# Mutations across a minibinder surface for a bacterial reductase

The target was 3-oxoacyl-[acyl-carrier protein] reductase from Actinomycetes. Every structure and every binding outcome below was computed, not measured.

Target sequence: MRTVAKDRGPIEALILSHAHGVESGILDTTAESLDLHLAVNVRASMLLIAEFARQVPSTGGAIVAMTSDHATGNLPYGASKGALDRIVISAARELGPSGVSANVVNPGPIDTGWMDDETRNSVAEYTPLGRLGTPRDIGGVVSFLVSQEGRWVSGQLLQTDGAYSARY
Starting minibinder sequence: DDDLVFYARLAGGPAPVFELPPDRPPPSTILAVVNDPDDDDDGLIAHVFSRKENKIVERRPVSDFLQ

Predicted structure:
């Protein structure tokens, strides 16, 4: 990160949208699978936040990480995202004196074009706003959070999911 | 444009994406970390977006930033 900051000016915003996820539960999660979820979702994220903090400008910055409330049968993914939530919320507290805000965003179900029509219709019917989210729906929230107007939002988990998680 | 669209990989399905609004670019240089969609080994890519140039100016393996 310091090399990029030297060549192009300091990095003011960090967006963590990477993930690893393979479905398993208590009895069928292997050590190897768990280690990979932790390496990608937790270790990489924590070290990247630390590197960001070392080079953030004196005027401050913003961190946004994509999280999930995970589904049943996806335990190492859900556990690793829970660890990510705690890391980012702690970063908001520790880096607040440096002018850094930090938040996690749960995007809910997003239409990436790979979903079959039956699944798409089922999720849309379940979602109170009556559709799947789009990349633009999430990008609007991310853009706000890293903007000057969004810097007062810090240490939060935002459910940007068309009320999917709040259904009747 | 396409430089404002980011991809991430989720368990068992297509990666979620987000798209930064082109009419409200962030006021800063952004580093966005995503999964490489073309790397079956779950490689992580750092995209450097420059507000000055209004585009992604650099794509680097995340390993370049980790100790």
């Amino acid at each position: 990160m310091r090399t990029v900051a030297k060549d192009r000016g300091p990095i003011e915003a960090l967006i963590l949208s990477h993930a690893h996820g393979v479905e398993s539960g208590i009895l069928d999660t292997t050590a190897e699978s768990l280690d990979l979820h932790l390496a990608v979702n937790v270790r990489a994220s924590m070290l990247l936040i630390a590197e960001f903090a070392r080079q953030v400008p004196s005027t401050g910055g913003a961190i946004v990480a994509m999280t999930s409330d995970h589904a049943t049968g996806n335990l190492p993914y859900g556990a690793s995202k829970g660890a990510l939530d705690r890391i980012v919320i702690s970063a908001a507290r520790e880096l607040g004196p440096s002018g850094v805000s930090a938040n996690v965003v749960n995007p809910g179900p997003i239409d990436t074009g790979w979903m079959d029509d039956e699944t798409r219709n089922s999720v849309a019917e379940y979602t109170p706003l009556g559709r799947l989210g789009t990349p633009r729906d999430i990008g609007g929230v991310v853009s706000f959070l890293v903007s000057q107007e969004g810097r007062w939002v810090s240490g939060q988990l935002l459910q940007t999911d068309g009320a999917y998680s709040a259904r009747y | 444009d396409d430089d404002l669209v980011f991809y991430a990989r989720l368990a068992g399905g297509p990666a979620p994406v987000f798209e930064l609004p082109p009419d409200r670019p962030p006021p800063s240089t952004i580093l966005a970390v995503v999964n490489d969609p073309d790397d079956d080994d779950d490689g992580l890519i750092a995209h450097v977006f420059s507000r000055k140039e209004n585009k992604i100016v650099e794509r680097r393996p995340v390993s370049d930033f980790l100790q």

## Leu20 and the central strand

The first mutant combined L20I, V34I and V48A. The starting design served as the template, a role that passed to any mutant predicted to improve on it. In the template, the binder's Leu20 packed against the target's Val142 and Ser143, Val34 made only light contact with Ser17 and His18, and Val48 lay against Val4. The mutant was predicted to bind more weakly, and the template stayed in place. Its interface was not modelled confidently, so the new contacts cannot be read. One possible cause is V48A, since the smaller alanine offers less hydrophobic surface to the target's Val4.

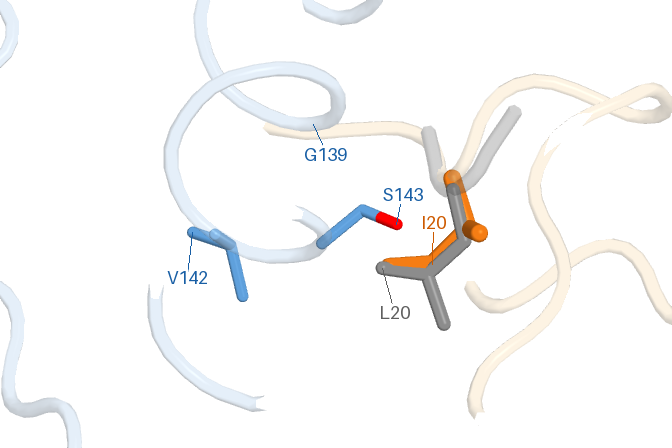
The L20I mutation near the target's Gly139, Val142 and Ser143, with the old side chain in gray, the new one in orange and the target's residues in blue. These views use one predicted model apiece and draw its polar contacts as dashes; the description keeps to bonds found in a majority of the models.

The next mutant carried A8E, A11D and L31I. Binder Ala8 had packed on the target's Ser17, and Ala11 had lightly touched Gly21. Leu31 had packed among Met1, Ile11 and Leu14 while its backbone paired with Ala13 and Ile15. Predicted binding was about the same, and the template was kept. Glu8 now reached the target's Ala19 and hydrogen-bonded to Tyr77, whereas Asp11 sat near Glu23, another negative charge. Ile31 kept all of Leu31's contacts. The new hydrogen bond and the like-charge clash may roughly have cancelled.

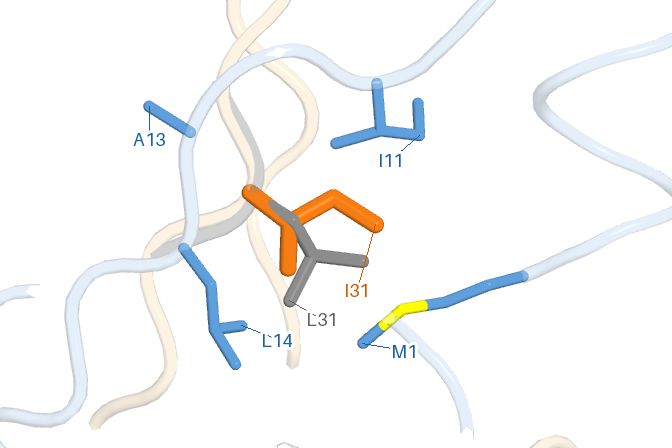
The L31I mutation beside the target's Met1, Ile11, Ala13 and Leu14.

L20M, V33L and V34L came together in the following mutant. Leu20 and Val34 had the contacts already described. Val33 was more deeply engaged: its backbone paired with the target's Ile15, Ser17 and His18, and its side chain packed on Leu16, His18 and Leu48. This mutant was predicted to bind much more weakly, and the template did not change. No trustworthy arrangement of the new side chains emerged. Leucine is larger than valine, so crowding along the strand is a reasonable inference.

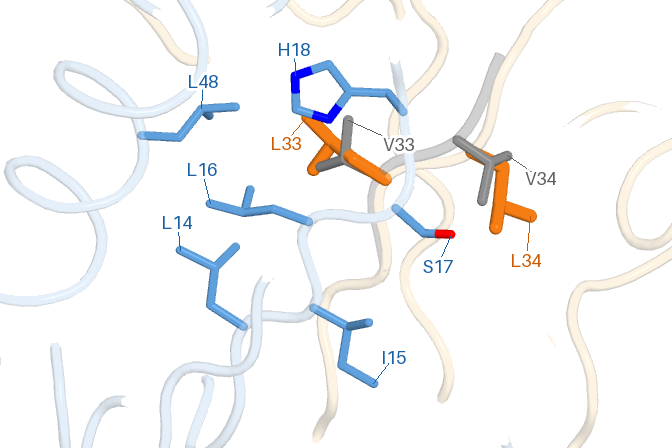
The V33L and V34L mutations near the target's Leu14, Ile15, Leu16, Ser17, His18 and Leu48.

Another mutant joined P22Y, P27F and I30V. In the template, Pro22 brushed the target's Arg136, Pro27 packed on Ser147, and Ile30 packed on Ala13 and Ile15. The prediction was essentially unchanged, so the template stood. Tyr22 found no lasting contact, Phe27 packed on Val146 instead of Ser147, and Val30 kept both of Ile30's neighbors. Isoleucine and valine are both hydrophobic, which probably explains why position 30 held its contacts.

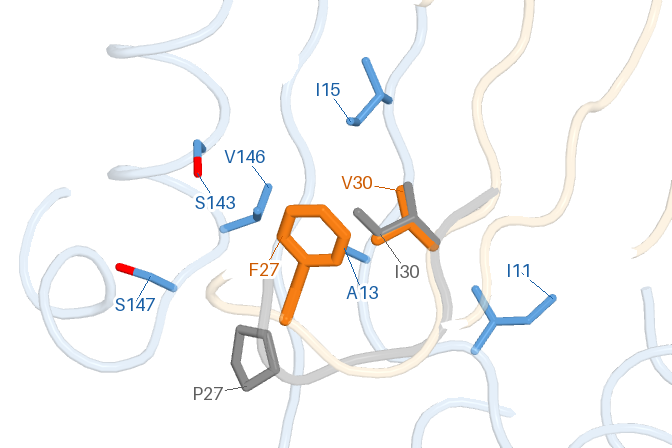
The I30V and P27F mutations near the target's Ile11, Ala13, Ile15, Ser143, Val146 and Ser147.

## The first strand and the strands behind it

F6L was tested alone. The binder's Phe6 made no lasting contact with the target. Predicted affinity was level with the template's, which was retained. Leu6 made no lasting contact either, and that probably explains why the swap mattered so little.

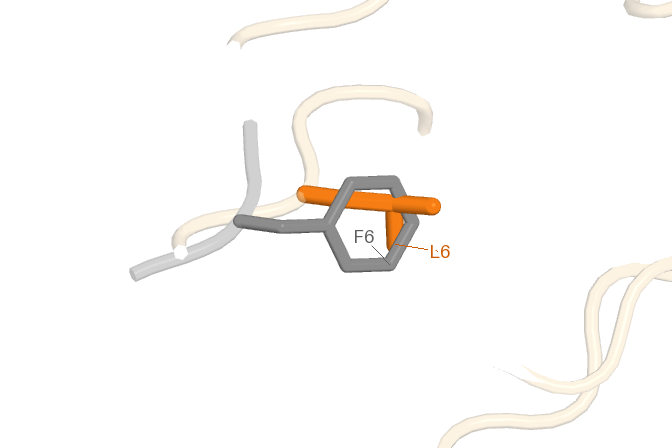
The F6L mutation, with no target residue close enough to be drawn.

The next mutant brought in A32E, L44F and V57A. Ala32 had lightly touched the target's Ile15, Leu44 had packed on His18 and Val40, and Val57 had packed on Arg8. Predicted binding became much weaker, and the template was left as it was. The new interface could not be modelled with confidence. Glu32 would bring a charge close to hydrophobic Ile15, a plausible part of the loss, but the three mutations were not separated.

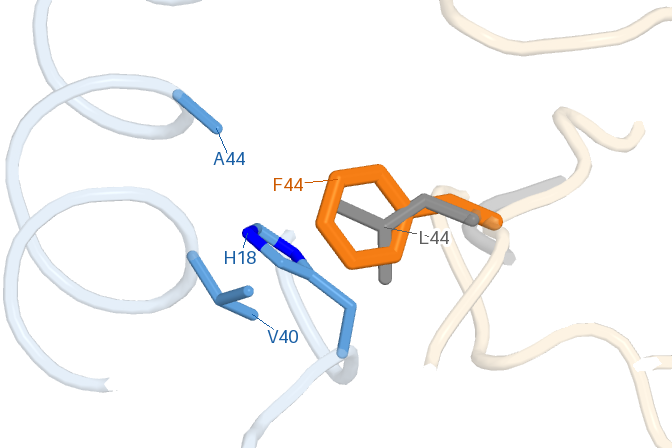
The L44F mutation near the target's His18, Val40 and Ala44.

G12L, V33Y and V57N were then combined. The binder's Gly12 had only grazed the target's Gly21, while Val33 and Val57 held the contacts given above. This mutant, too, was predicted to bind more weakly, and the template remained. Its contacts could not be assigned reliably. Tyrosine is much bulkier than valine, so Tyr33 may have fitted poorly where Val33 had packed on Leu16, His18 and Leu48.

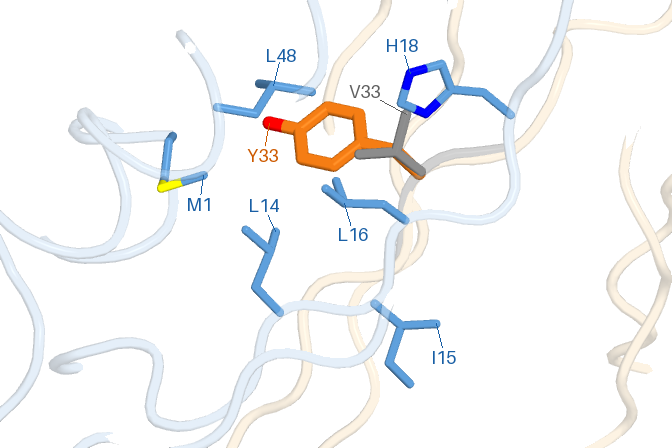
The V33Y mutation near the target's Met1, Leu14, Ile15, Leu16, His18 and Leu48.

A mutant with A15P, T29G and L44F followed. Ala15 had lightly touched the target's Thr112. Thr29 had packed on Ile11, with its backbone paired to Glu12 and Ala13, and Leu44 had again packed on His18 and Val40. The prediction was for weaker binding, so the template carried on. No dependable contacts could be read from the model. Glycine has no side chain with which to replace threonine's packing on Ile11, which may have contributed.

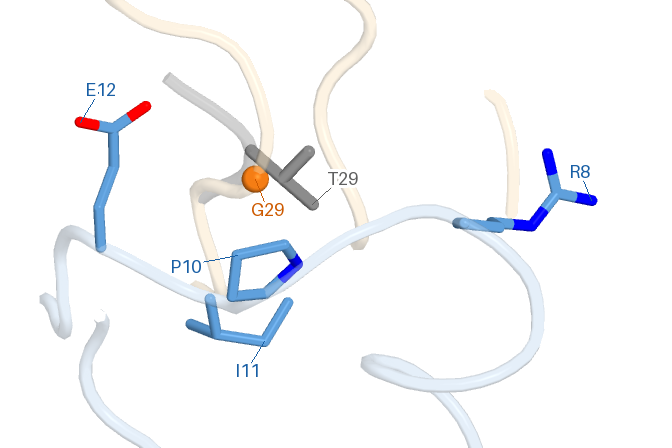
The T29G mutation near the target's Arg8, Pro10, Ile11 and Glu12.

## Glu19, Leu20 and the neighboring loops

E19T, L20M and L31K were introduced together. The binder's Glu19 had paired through its backbone with the target's Pro135, packed on Pro135 and Arg136, and formed a salt bridge with Arg136. Leu20 had packed on the helix at Val142 and Ser143, and Leu31 on Met1, Ile11 and Leu14. The mutant was predicted to bind much more weakly, leaving the template untouched. Its pose was too uncertain to interpret. Misplaced charge is a likely factor: a negative charge facing Arg136 was removed, and a positive one was put among hydrophobic residues.

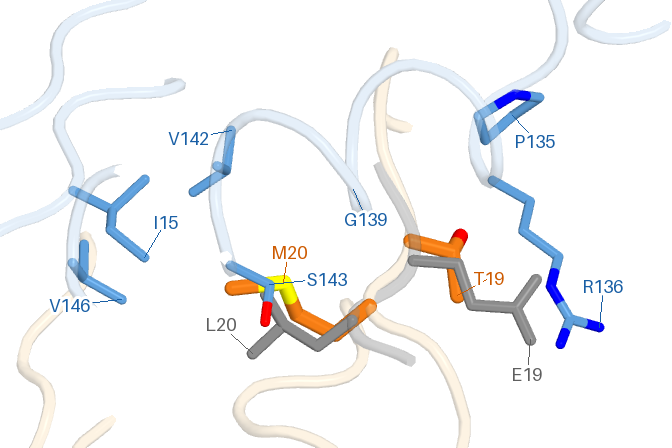
The E19T and L20M mutations near the target's Ile15, Pro135, Arg136, Gly139, Val142, Ser143 and Val146.

The next mutant held L20F, L44V and E53N. Leu20 and Leu44 had their usual partners, and the binder's Glu53 had formed a salt bridge with the target's Arg8. Predicted binding was weaker, and the template was not replaced. Phe20 kept Val142 and Ser143 and added Ile15, but Val44 retained only His18 and Asn53 made no lasting contact. Elsewhere, Ala8 lost Ser17 and Pro21 lost Ser143. Neutral asparagine cannot replace glutamate's charge opposite Arg8, which may be part of the cost.

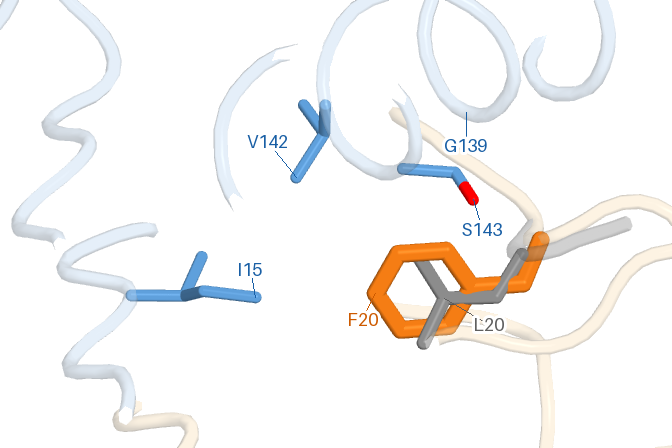
The L20F mutation near the target's Ile15, Gly139, Val142 and Ser143.

F6L returned in a mutant with R9K and A15V. Phe6 had no lasting target contact, Arg9 lightly touched the target's Ala19 and His20, and Ala15 lightly touched Thr112. This mutant was predicted to bind more tightly, so all three mutations were carried forward in a new template. None of the new side chains made a lasting contact. Instead the pose shifted: the binder's Arg24 now packed on Phe144 and Ser147, and Pro27 on Glu12, while Phe18 lost Gly139 and Glu19 lost its packing on Arg136. F6L alone had changed nothing, so it does not explain the gain by itself, and the contacts do not show what does.

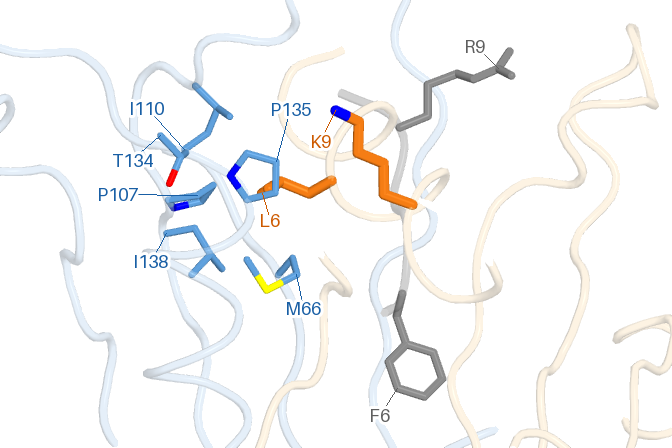
The R9K and F6L mutations near the target's Met66, Pro107, Ile110, Thr134, Pro135 and Ile138, with the old binder laid onto the new pose.

T29Q was made alone on this template. Thr29 packed on the target's Ile11 and paired through its backbone with Glu12 and Ala13. The mutant was predicted to bind about as tightly as before, and the template was kept. Gln29 preserved those contacts, packed on Arg8 as well, and used its side chain to hydrogen-bond to the backbone of Gly9 and Pro10. Why these additions brought no predicted gain is not clear from the contacts.

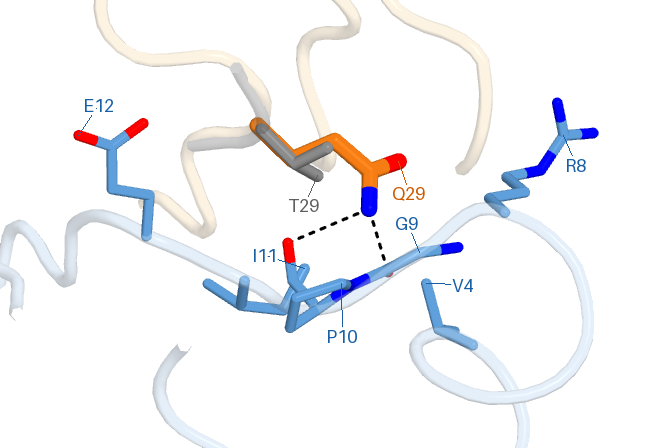
The T29Q mutation near the target's Val4, Arg8, Gly9, Pro10, Ile11 and Glu12.

## Phe18, Arg24 and the target's helix

V17Q, F18H and R24L made up the next mutant. Val17 had no lasting contact in the template. Phe18 packed on the target's Ile15, Val142, Ser143 and Val146, and Arg24 packed on Phe144 and Ser147 and formed a salt bridge with Glu149. The result was weaker predicted binding, with no change of template. The pose shifted, and none of the three new residues held the target steadily. Glu19 also lost its salt bridge with Arg136, and Pro27 lost Glu12 and Ala13. Histidine is more polar than phenylalanine, so it was probably a poor substitute in Phe18's largely hydrophobic setting.

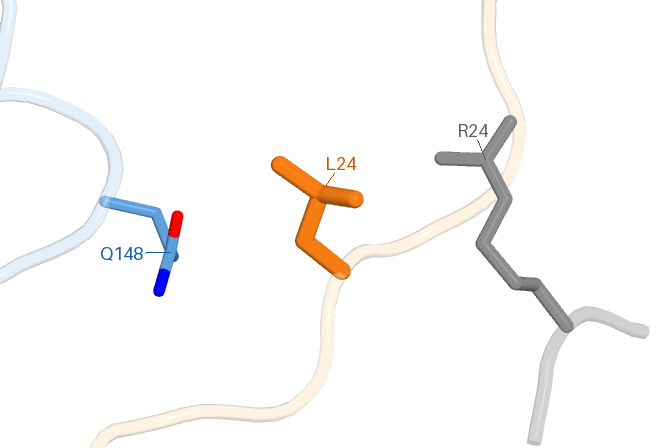
The R24L mutation near the target's Gln148, with the old binder laid onto the new pose.

D2N, L20F and E58N were tried together. Asp2 touched nothing lasting, and Leu20 now packed on the target's Ser143. Glu58 formed a salt bridge with Arg8 but also lay near the like charge of Asp7. Predicted binding was again weaker, and the template held its place. Phe20 packed on Ile15, Val142 and Ser143, as it had in the earlier background, while Asn58 made no lasting contact. Arg24 lost Ser147 and its salt bridge with Glu149. Losing the negative charge opposite Arg8 may have outweighed any relief near Asp7.

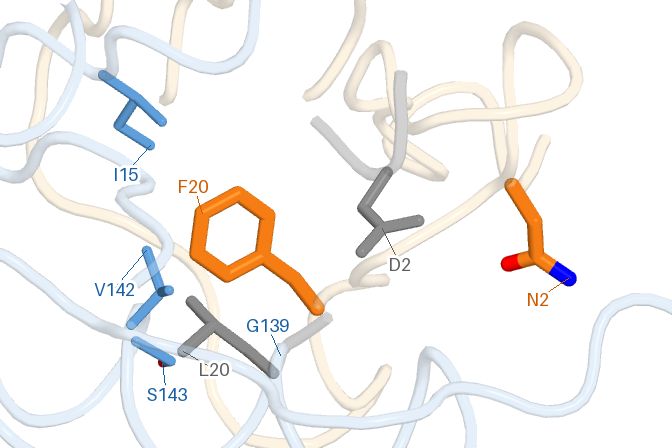
The L20F and D2N mutations near the target's Ile15, Gly139, Val142 and Ser143, with the old binder laid onto the new pose.

R24T tested position 24 alone. Arg24 still packed on the target's Phe144 and Ser147 and formed its salt bridge with Glu149. The mutant was predicted to bind more weakly, so the template kept Arg24. Thr24 packed only on Ser143, the pose shifted, and Ser28 lost a side-chain hydrogen bond to Glu12. Threonine is shorter and uncharged, so it could not restore the salt bridge, a likely reason for the loss in this template.

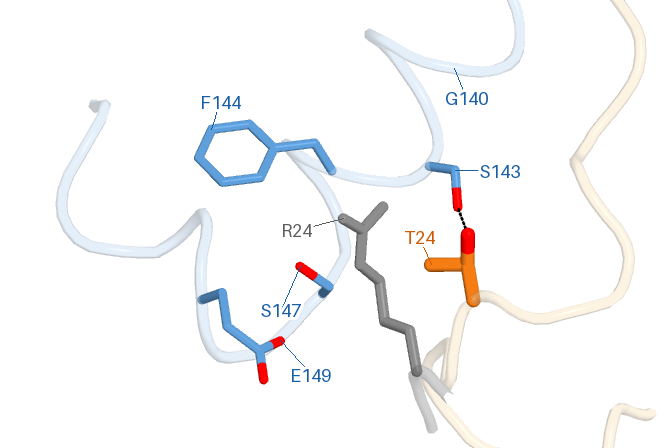
The R24T mutation near the target's Gly140, Ser143, Phe144, Ser147 and Glu149.

The following mutant contained L20N, L31Y and L44Y. Leu20 packed on the target's Ser143, Leu31 on Met1, Ile11 and Leu14, and Leu44 on His18 and Val40. It was predicted to bind more weakly, and the template did not move. Both tyrosines kept the contacts of the leucines they replaced, but Asn20 had no lasting contact. The pose also shifted, moving Phe65 from Met1 toward Ala44, Leu47 and Glu51. The loss of leucine's hydrophobic side chain at position 20 may have contributed.

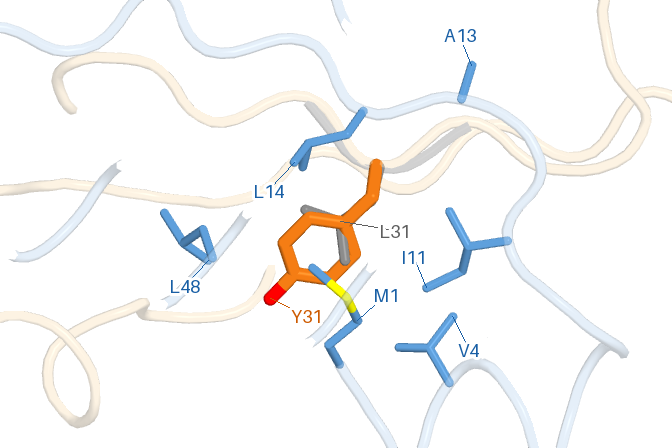
The L31Y mutation near the target's Met1, Val4, Ile11, Ala13, Leu14 and Leu48.

## Trp114, Glu12 and the N-terminal helix

G13R, P27A and V34G were combined next. The binder's Gly13 made no lasting contact, Pro27 packed on the target's Glu12, Ala13 and Val146, and Val34 lightly touched Ser17 and His18. The mutant was predicted to bind more tightly, and its three mutations joined the template. Arg13 packed on Trp114, Ala27 kept Glu12, and Gly34 still grazed His18. As the pose shifted, Leu6 gained Ser17, Ala8 gained Ala19, and Lys9 paired through its backbone with Ala19, but Arg24 lost Phe144, Ser147 and Glu149. Arg13's new contact with aromatic Trp114 may have helped, though the three mutations cannot be ranked.

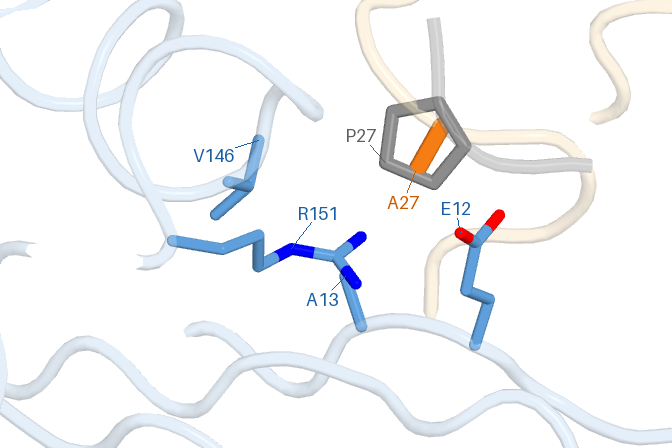
The P27A mutation near the target's Glu12, Ala13, Val146 and Arg151.

Another mutant brought together D3Q, G34L and F65N. In the updated template, Asp3 formed a salt bridge with the target's Arg136, Gly34 lightly touched His18, and Phe65 packed on Met1 and Val4. Predicted binding was much weaker, and the template was unchanged. Gln3 found no lasting partner, Leu34 packed on Ser17, and Asn65 only skimmed Leu47. The recent contacts of Leu6, Ala8 and Lys9 disappeared. Polar asparagine was probably a poor replacement for phenylalanine beside Met1 and Val4, but its share of the loss is unknown.

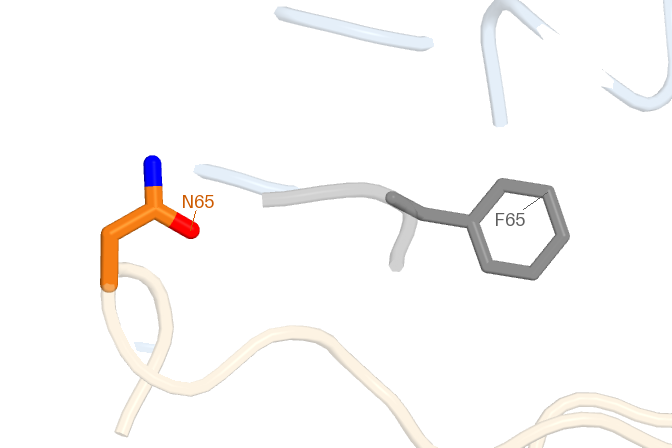
The F65N mutation, with the old binder laid onto the new pose and no target residue close enough to be drawn.

S28R was made alone. Ser28 hydrogen-bonded to the target's Glu12 through both its backbone and its side chain. The mutant was predicted to bind more tightly, and S28R was adopted. Arg28 packed on Glu12 and hydrogen-bonded to Gln148. The binder's Arg51 also packed on Glu12 and formed a salt bridge with it, while Pro26 lost Ser143, Val146 and Ser147. Added positive charge near negatively charged Glu12 is a plausible reason for the gain.

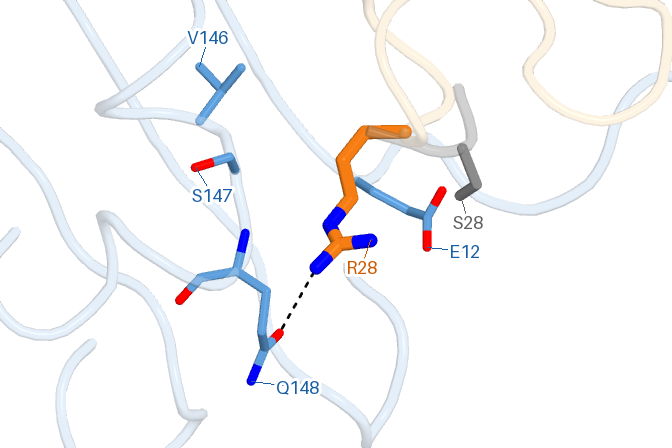
The S28R mutation near the target's Glu12, Val146, Ser147 and Gln148.

## The complete interface

The S28R mutant was the best design overall, predicted to bind much more tightly than the starting design. It carried F6L, R9K, G13R, A15V, P27A, S28R and V34G.

Final minibinder sequence: DDDLVLYAKLAGRPVPVFELPPDRPPARTILAVGNDPDDDDDGLIAHVFSRKENKIVERRPVSDFLQ

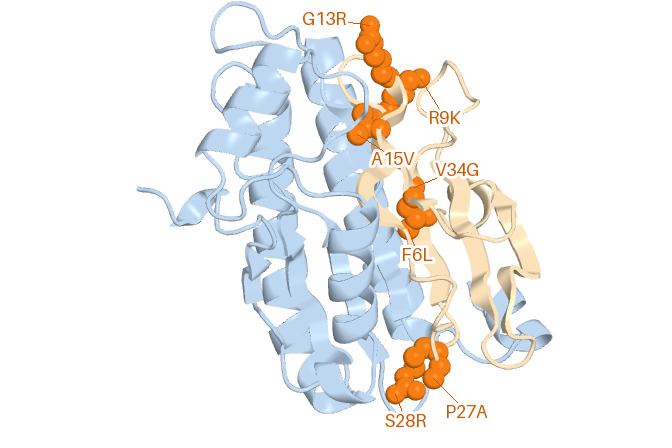
The whole final complex, with the target in pale blue, the binder in pale orange and the side chains that differ from the start as orange spheres.

## What this target wants from a binder

The predictions favor a central binder strand that pairs with the target's strand from Ala13 to His18. Position 31 calls for a hydrophobic side chain among Met1, Ile11 and Leu14: isoleucine was tolerated, while lysine appeared only in a much weaker mutant. Valine is the safest choice at 33, since leucine and tyrosine both came with losses. Position 34 seems to suit a small residue. Isoleucine and leucine appeared there only in weaker mutants and glycine in a stronger one, though never alone.

Toward the target's helix, the predictions favor keeping Phe18 and Leu20. Isoleucine, methionine, phenylalanine and asparagine at position 20 all accompanied weaker predictions, but always beside other mutations. At the other end, Phe65 suits the hydrophobic patch of Met1 and Val4.

Charge should match its surroundings. Arginine at 28 has the clearest support, having been tested alone near Glu12. Glu53 and Glu58 suit Arg8, and Glu19 sits well beside Pro135 and Arg136, although none of these was isolated. Arg24 mattered when tested alone, but its contacts later vanished in a better design, so its value there is open. Arg13 against Trp114 is promising but unproven by itself.

What the predictions advise against is bulk on the central strand, charge among hydrophobic residues, and the loss of charges that face an opposite partner. They also caution against counting contacts: T29Q added several without any predicted gain.